# Minibinder design against a Parcubacteria CoA-binding domain-containing protein

The target is a CoA-binding domain-containing protein from the Parcubacteria group.

Target sequence: MEELESKNFIDKNFIYAVVGATNNQEKYGYKVLMDLKNKGFNVVPVNPKYQEVAGLTCYPALISLEERPDVVVLVLGEENAKKIVQNCIDSTLNKIWFQPGSEYDEAVALAQSAGFNIVTGKCIMEETKDINEISQPAFSG

Starting binder sequence: MEEKIQEVIRRARERNPEFSPEEIEHVARRDLRQHLDFGASIETTLRYAKKHLRRYRRRVAAAQ

Backbone model:
Amino acid sequence: MEELESKNFIDKNFIYAVVGATNNQEKYGYKVLMDLKNKGFNVVPVNPKYQEVAGLTCYPALISLEERPDVVVLVLGEENAKKIVQNCIDSTLNKIWFQPGSEYDEAVALAQSAGFNIVTGKCIMEETKDINEISQPAFSG
Amino acid sequence: MEEKIQEVIRRARERNPEFSPEEIEHVARRDLRQHLDFGASIETTLRYAKKHLRRYRRRVAAAQ
């Protein structure tokens, strides 16, 4: 049974900012970005090290995105996770998905104290594996 | 960090003379600082200065 809390983060019309996306195909930042992209989600990579990730324009910060993301997906180390959560607070980006391995206590606590909607303990790739079957319009693919 | 912010302010003023010093400093300390915090270079950060300045000015105008 799918958790109701994580269900609110999954919508094909949402824009997902994958913070920590990378061109290193062995890293989770690449895998998460490509998985969501291949499932037809609107994804945008955020990482100051790259201008492009997996053929997508990559932005140096959340504030530089052309459109506000609906969900911020974190695939980061502890120091950067805290910084990005603070950036989310400053910009009122209040849906944060912490990928397994990025769930650092201080960063999670900071988002919780701000009253944000967060997901921890779940991989977005697993939570969306059947999404096309459930949320797919009858006429699109 | 303050040295980087001051350099961003100085160079953003040079590149964007149509914006006031007050607008430049506000945008630098609020928006452009986020680029620097996450590790962007000064040059990368400056590429986004005009976009943020135009966005800020539009928001101020819409509030009137």

All structures and binding effects described here come from computer prediction, not laboratory measurement.

Candidate 1. With H to M at position 35, the binder is predicted to grip the target better. In the binder's second helix, H35 lies against target P60, A61 and S64, whereas methionine keeps only P60. The gain probably reflects chemistry rather than extent of contact, since a nonpolar chain suits a proline ring. This becomes the current lead.

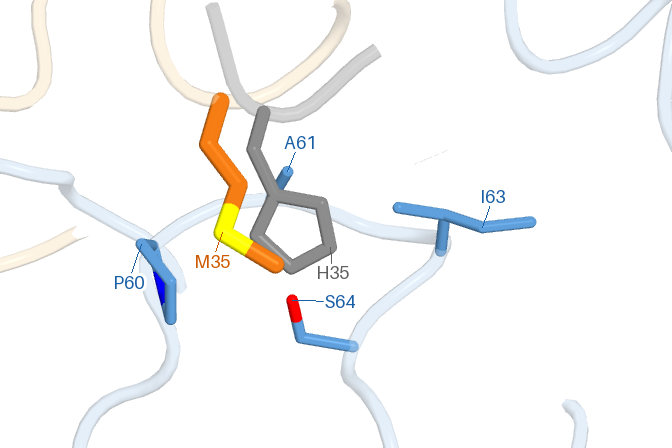
H to M at binder position 35 near target P60, A61, I63 and S64, with the old side chain gray, the new one orange and target residues blue. Only one of the repeated predictions is pictured each time, with dashes for its possible hydrogen bonds; a bond that most other predictions lack is treated as absent in the text.

Candidate 2. The swap is M to N at position 35, and predicted binding is far weaker than the current lead's. Methionine rests on target P60, but with asparagine no reliable complex emerges. A short, polar amide is probably a poor cover for that ring, so M35 stays.

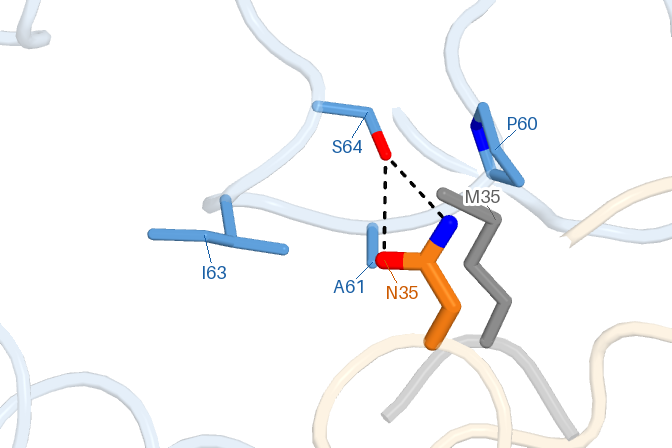
M to N at binder position 35, with target P60, A61, I63 and S64.

Candidate 3. Swapping Q to M at position 34 brings a large loss in predicted binding. Q34, in the binder's second helix, sits against target I63 and N87, and the variant cannot be placed with confidence. Methionine has similar reach but lacks the amide, which may matter beside the polar N87. Q34 is kept.

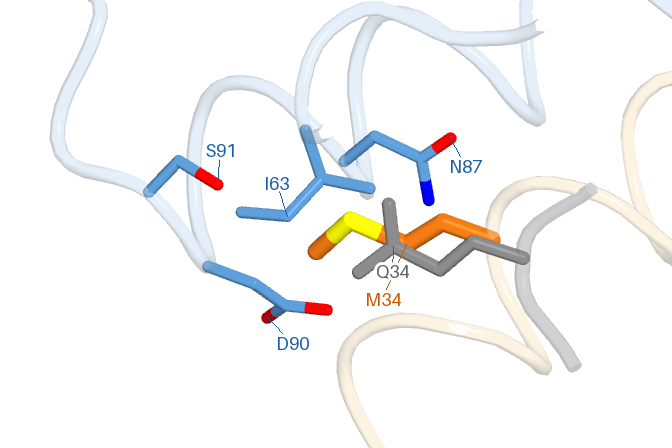
Q to M at binder position 34, with target I63, N87, D90 and S91.

Candidate 4. The variant with Q to D at position 34 shows sharply reduced binding in the prediction. No dependable pose replaces the glutamine's contacts with target I63 and N87. Aspartate is shorter and charged, likely a bad match for isoleucine, so polarity alone seems insufficient here. The swap is dropped.

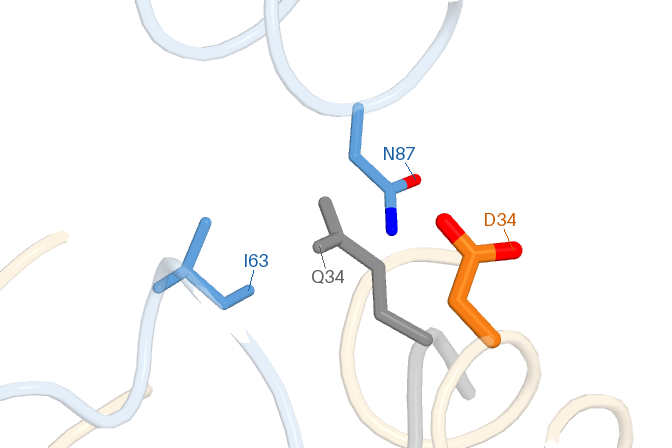
Q to D at binder position 34, with target I63 and N87.

Candidate 5. With R to Y at position 55, affinity is expected to fall. From the binder's third helix, R55 hydrogen-bonds to the backbone of target I63, while tyrosine makes no consistent contact. Arginine's long, flexible chain can probably deliver a donor where a rigid ring cannot. R55 remains.

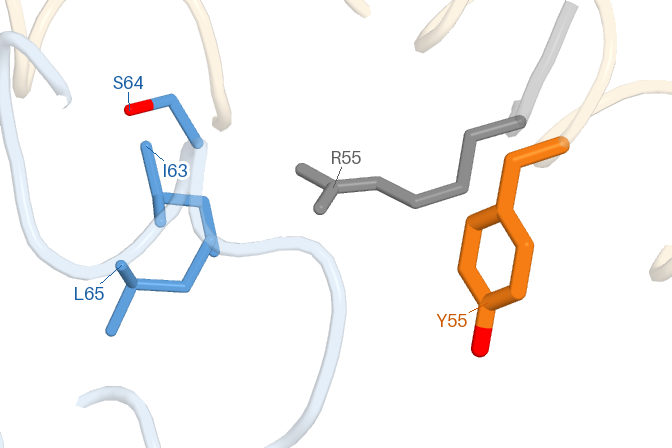
R to Y at binder position 55, with target I63, S64 and L65.

Candidate 6. With A to V at position 40, the modelled grip on the target is much worse. A40 lies in the loop between the binder's second and third helices and only grazes target P48 and P60. Valine leaves the binding pose uncertain, perhaps because extra bulk crowds the prolines or distorts the loop. The current lead stands.

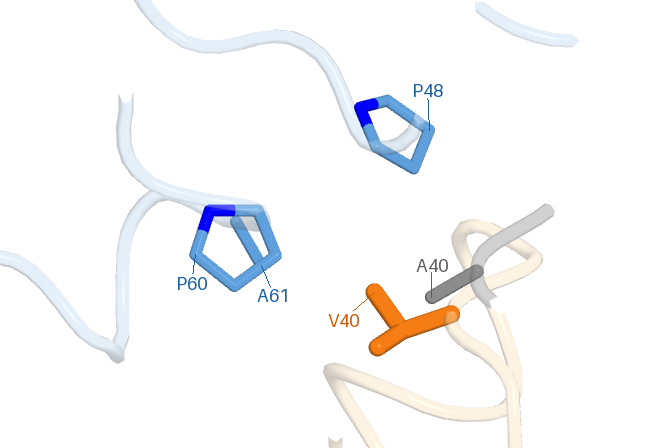
A to V at binder position 40, with target P48, P60 and A61.

Candidate 7. Two swaps come together, R to P at position 33 and A to V at position 40, and computed binding is far below the current lead's. Binder R33 has no lasting target contact, but proline could disrupt its helix. No reliable complex forms. Since V40 alone already does this, the proline's share is unknown, and neither swap is kept.

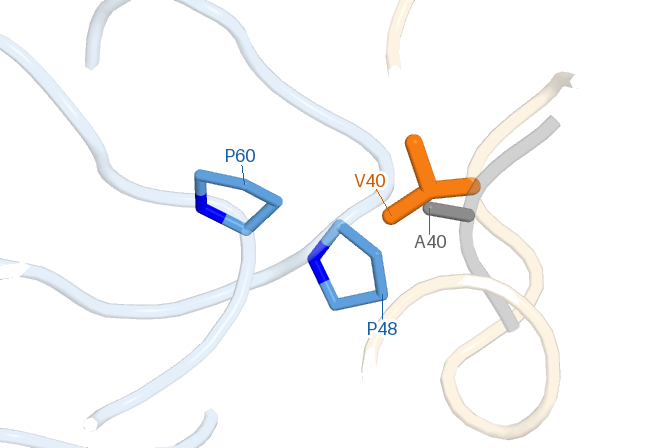
A to V at binder position 40, with the variant laid onto the earlier design's pose beside target P48 and P60.

Candidate 8. Pairing M to L at position 35 with D to N at position 37 yields a gain in predicted binding. Leucine keeps the contact with target P60 and adds A61. Also in the second helix, N37 preserves the backbone hydrogen bond that D37 makes with target K83, while shedding a negative charge. Better nonpolar fit is plausible, but neither swap can be credited separately. Both enter the current lead.

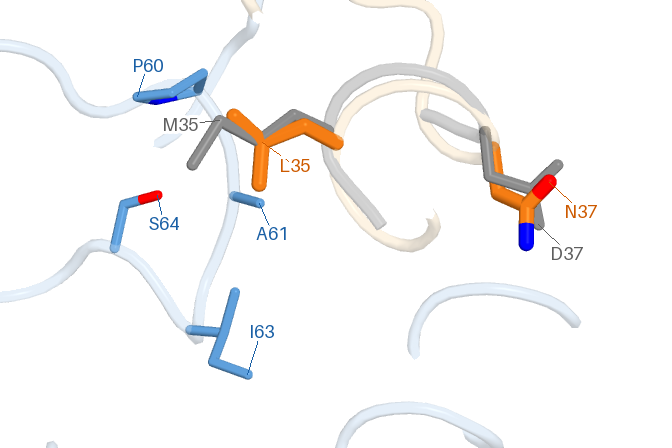
M to L at binder position 35 and D to N at position 37, with target P60, A61, I63 and S64.

Candidate 9. The variant with L to K at position 35 and F to H at position 38 shows greatly reduced predicted binding and no trustworthy pose. In the current lead, L35 covers target P60 and A61, and F38, at the end of the second helix, nestles among target V19, P48, L76, N80 and I84. Both swaps put polar groups on largely nonpolar surfaces, so either could be responsible. Both are discarded.

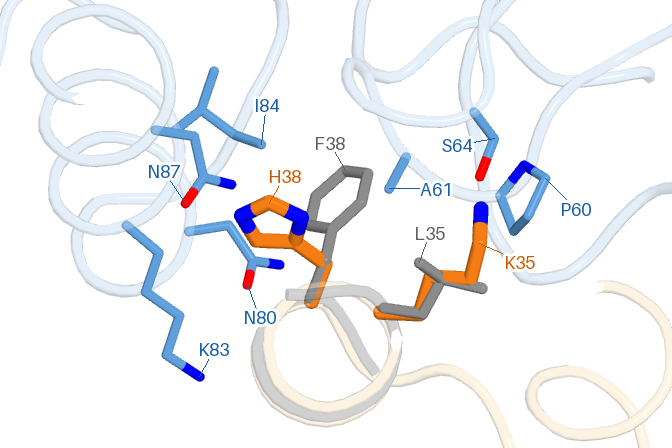
L to K at binder position 35 and F to H at position 38, laid onto the earlier design's pose beside target P60, A61, S64, N80, K83, I84 and N87.

Candidate 10. Given F to V at position 38, affinity will probably decrease. Valine loses the ring's contacts with target V19, L76 and N80, and merely brushes P48, P60, A61, K83, I84 and N87. It is nonpolar but apparently too short to fill the pocket, so F38 stays.

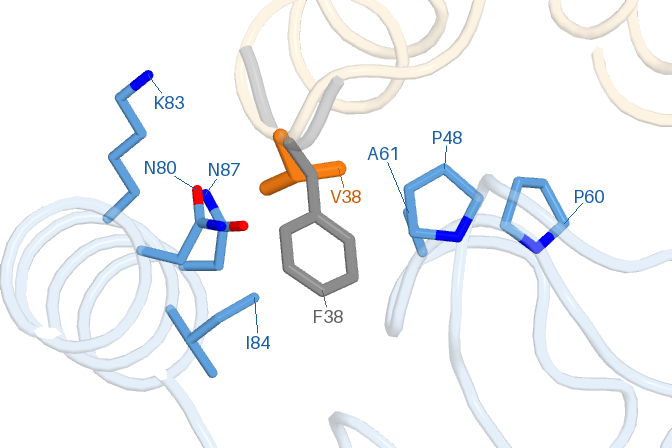
F to V at binder position 38, with target P48, P60, A61, N80, K83, I84 and N87.

Candidate 11. With L to A at position 35, the binder is predicted to hold the target far less well. Leucine's packing against target P60 and A61 gives way to an uncertain pose. Taken with the earlier swaps here, this suggests that the position needs bulk as well as nonpolar character. L35 is retained.

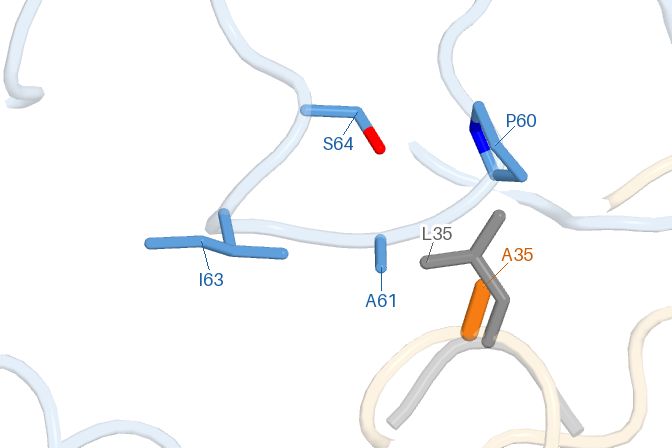
L to A at binder position 35, with target P60, A61, I63 and S64.

Candidate 12. This variant carries G to E at position 39 and A to M at position 40, and its predicted binding is much weaker than the current lead's. Both original loop residues lightly touch target P48, and the variant has no convincing placement. Added bulk, added charge or loss of glycine's backbone freedom could each contribute, and the pair cannot separate them. Neither swap is carried forward.

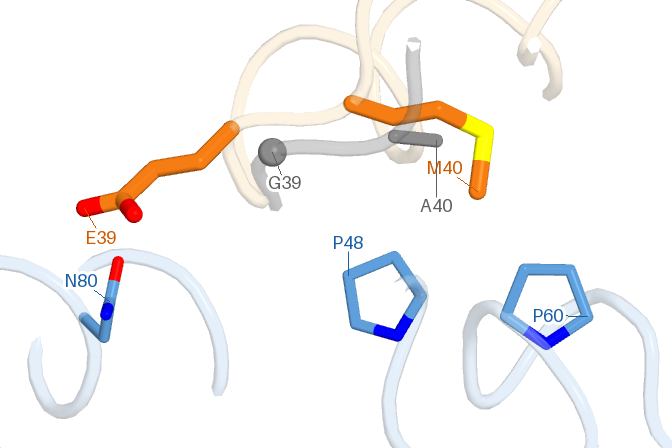
G to E at binder position 39 and A to M at position 40, with target P48, P60 and N80.

Candidate 13. Changing Q to L at position 34 causes a steep drop in computed binding. In the current lead Q34 rests on target I63, and leucine touches both I63 and N87, so the contacts do not explain the result. With methionine and aspartate also faring badly, glutamine's combination of length and a neutral amide may be what counts. Q34 stays.

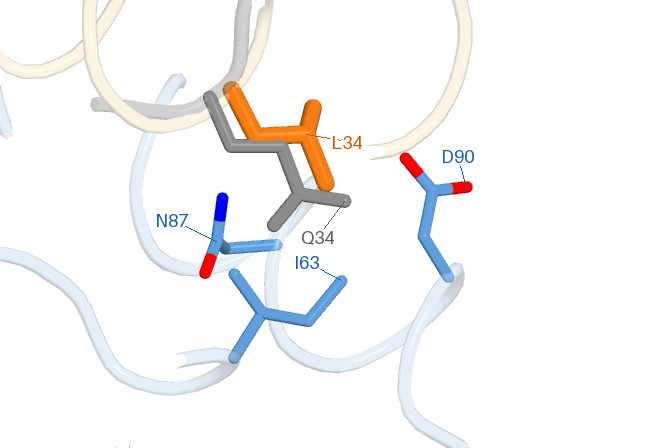
Q to L at binder position 34, with target I63, N87 and D90.

Candidate 14. The variant with F to L at position 38 shows reduced binding in the model. Leucine keeps target I84 and picks up A61 and K83, but loses V19, P48, L76 and N80. Binder L35 gains a contact with target I63, which evidently does not compensate. Like valine, leucine seems unable to reach as deep as the aromatic ring, and F38 is kept.

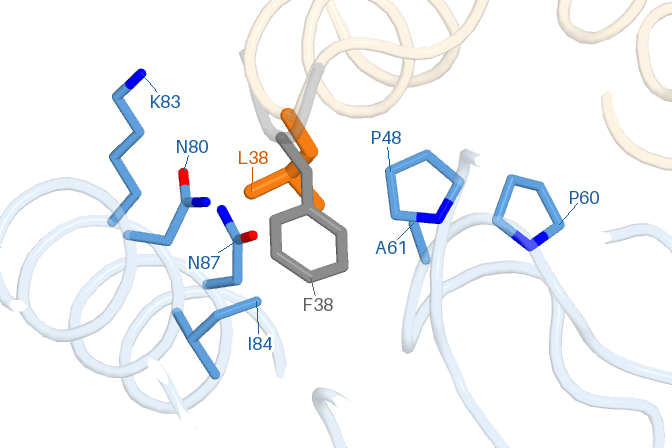
F to L at binder position 38, with target P48, P60, A61, N80, K83, I84 and N87.

Candidate 15. With Q to W at position 34 and R to N at position 47, affinity is expected to fall sharply. Before the swaps, Q34 lies on target I63, and R47 in the third helix skims target Q51. Afterwards the pose is unresolved. The other results at position 34 make tryptophan the likelier cause, though it is not tested alone. The current lead is unchanged.

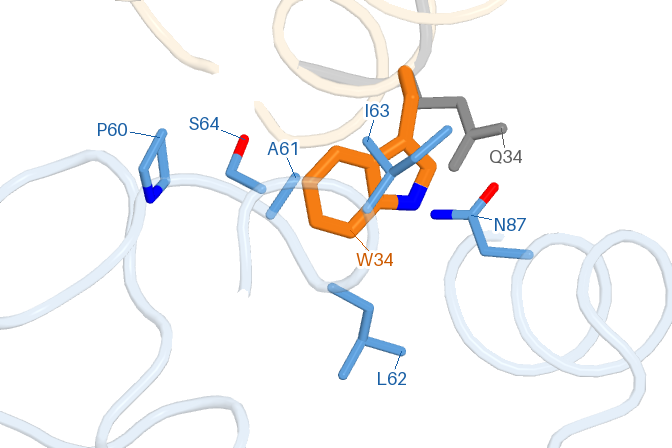
Q to W at binder position 34, with the variant laid onto the earlier design's pose beside target P60, A61, L62, I63, S64 and N87.

Candidate 16. With R to K at position 47, the predicted grip is about the same. Lysine, like arginine, makes only glancing contact with target Q51. This peripheral site appears to accept either long, positively charged side chain, and R47 remains.

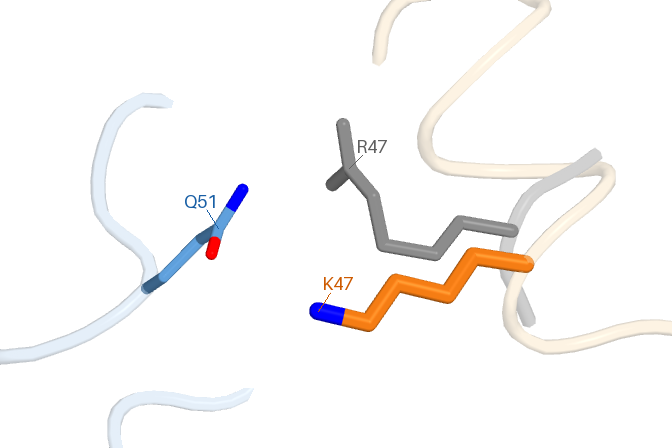
R to K at binder position 47, with target Q51.

Candidate 17. The swap is Y to W at position 48, and modelled binding is stronger than the current lead's. In the binder's third helix, tyrosine lies against target P60 and S64, and tryptophan keeps both while adding Y59. Nearby, binder K51 gains packing against target E66 but loses a hydrogen bond to the backbone of target S64. The broader ring probably covers the tyrosine and proline surface more fully. This becomes the current lead.

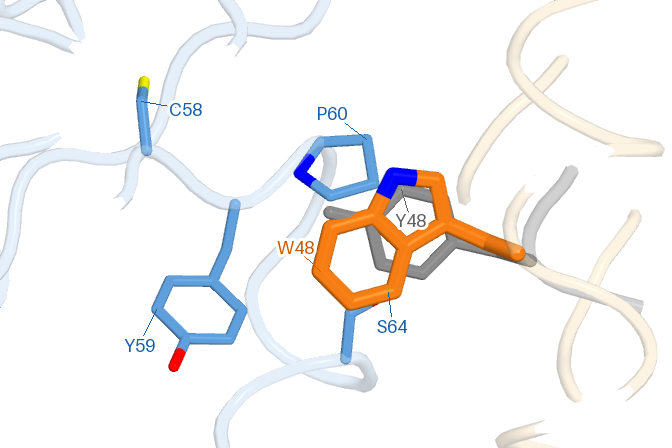
Y to W at binder position 48, with target C58, Y59, P60 and S64.

Candidate 18. Swapping A to Q at position 40 produces a large loss in predicted binding. Alanine just reaches target P48, and glutamine gives no dependable complex. Nonpolar valine and polar glutamine have similar effects here, which points to size as the likely problem. A40 stays.

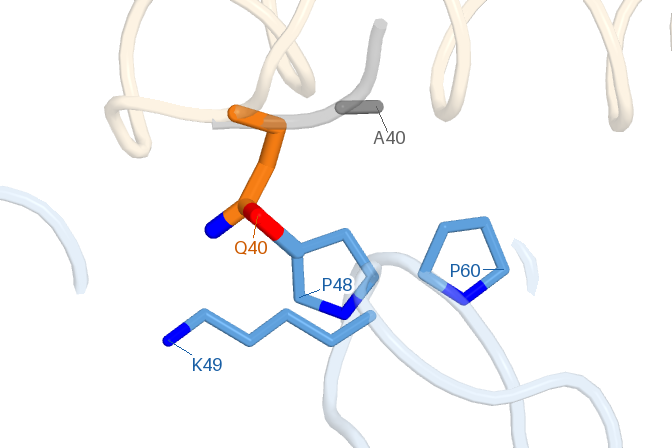
A to Q at binder position 40, with target P48, K49 and P60.

The best design overall is candidate 17, which carries H to L at position 35, D to N at position 37 and Y to W at position 48. Its interface is modelled with confidence, and it is predicted to bind far better than the starting design.

Final binder sequence: MEEKIQEVIRRARERNPEFSPEEIEHVARRDLRQLLNFGASIETTLRWAKKHLRRYRRRVAAAQ

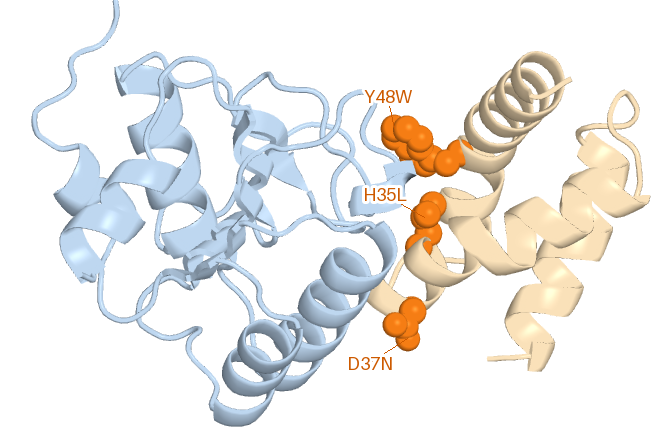
The whole final complex, with the target pale blue, the binder pale orange and side chains that differ from the start as orange spheres.

For this target, the predictions favor nonpolar packing from the binder's second and third helices. Position 38 does best with phenylalanine in the pocket formed by target V19, P48, L76, N80 and I84. Position 35 prefers a sizeable nonpolar side chain, leucine or methionine, on target P60. Position 48 benefits from tryptophan spread across target Y59, P60 and S64.

Around that core, the predictions favor glutamine at binder position 34, beside target I63 and N87, and arginine at position 55, which hydrogen-bonds to the backbone of target I63 and L65. Binder N37 keeps the backbone hydrogen bond with target K83, and position 47 accepts arginine or lysine. In the final model, binder D31 and H52 also lie against target I63, H52 hydrogen-bonds to target S64, and binder K51 forms a salt bridge with target E66, although no swap tests those three binder positions.

The predictions argue against small or polar side chains at binder position 35, smaller aliphatic ones at 38, tyrosine at 55 and replacing Q34. They also favor keeping the binder's loop compact, with G39 and especially A40 left in place, even though these residues make little contact with the target.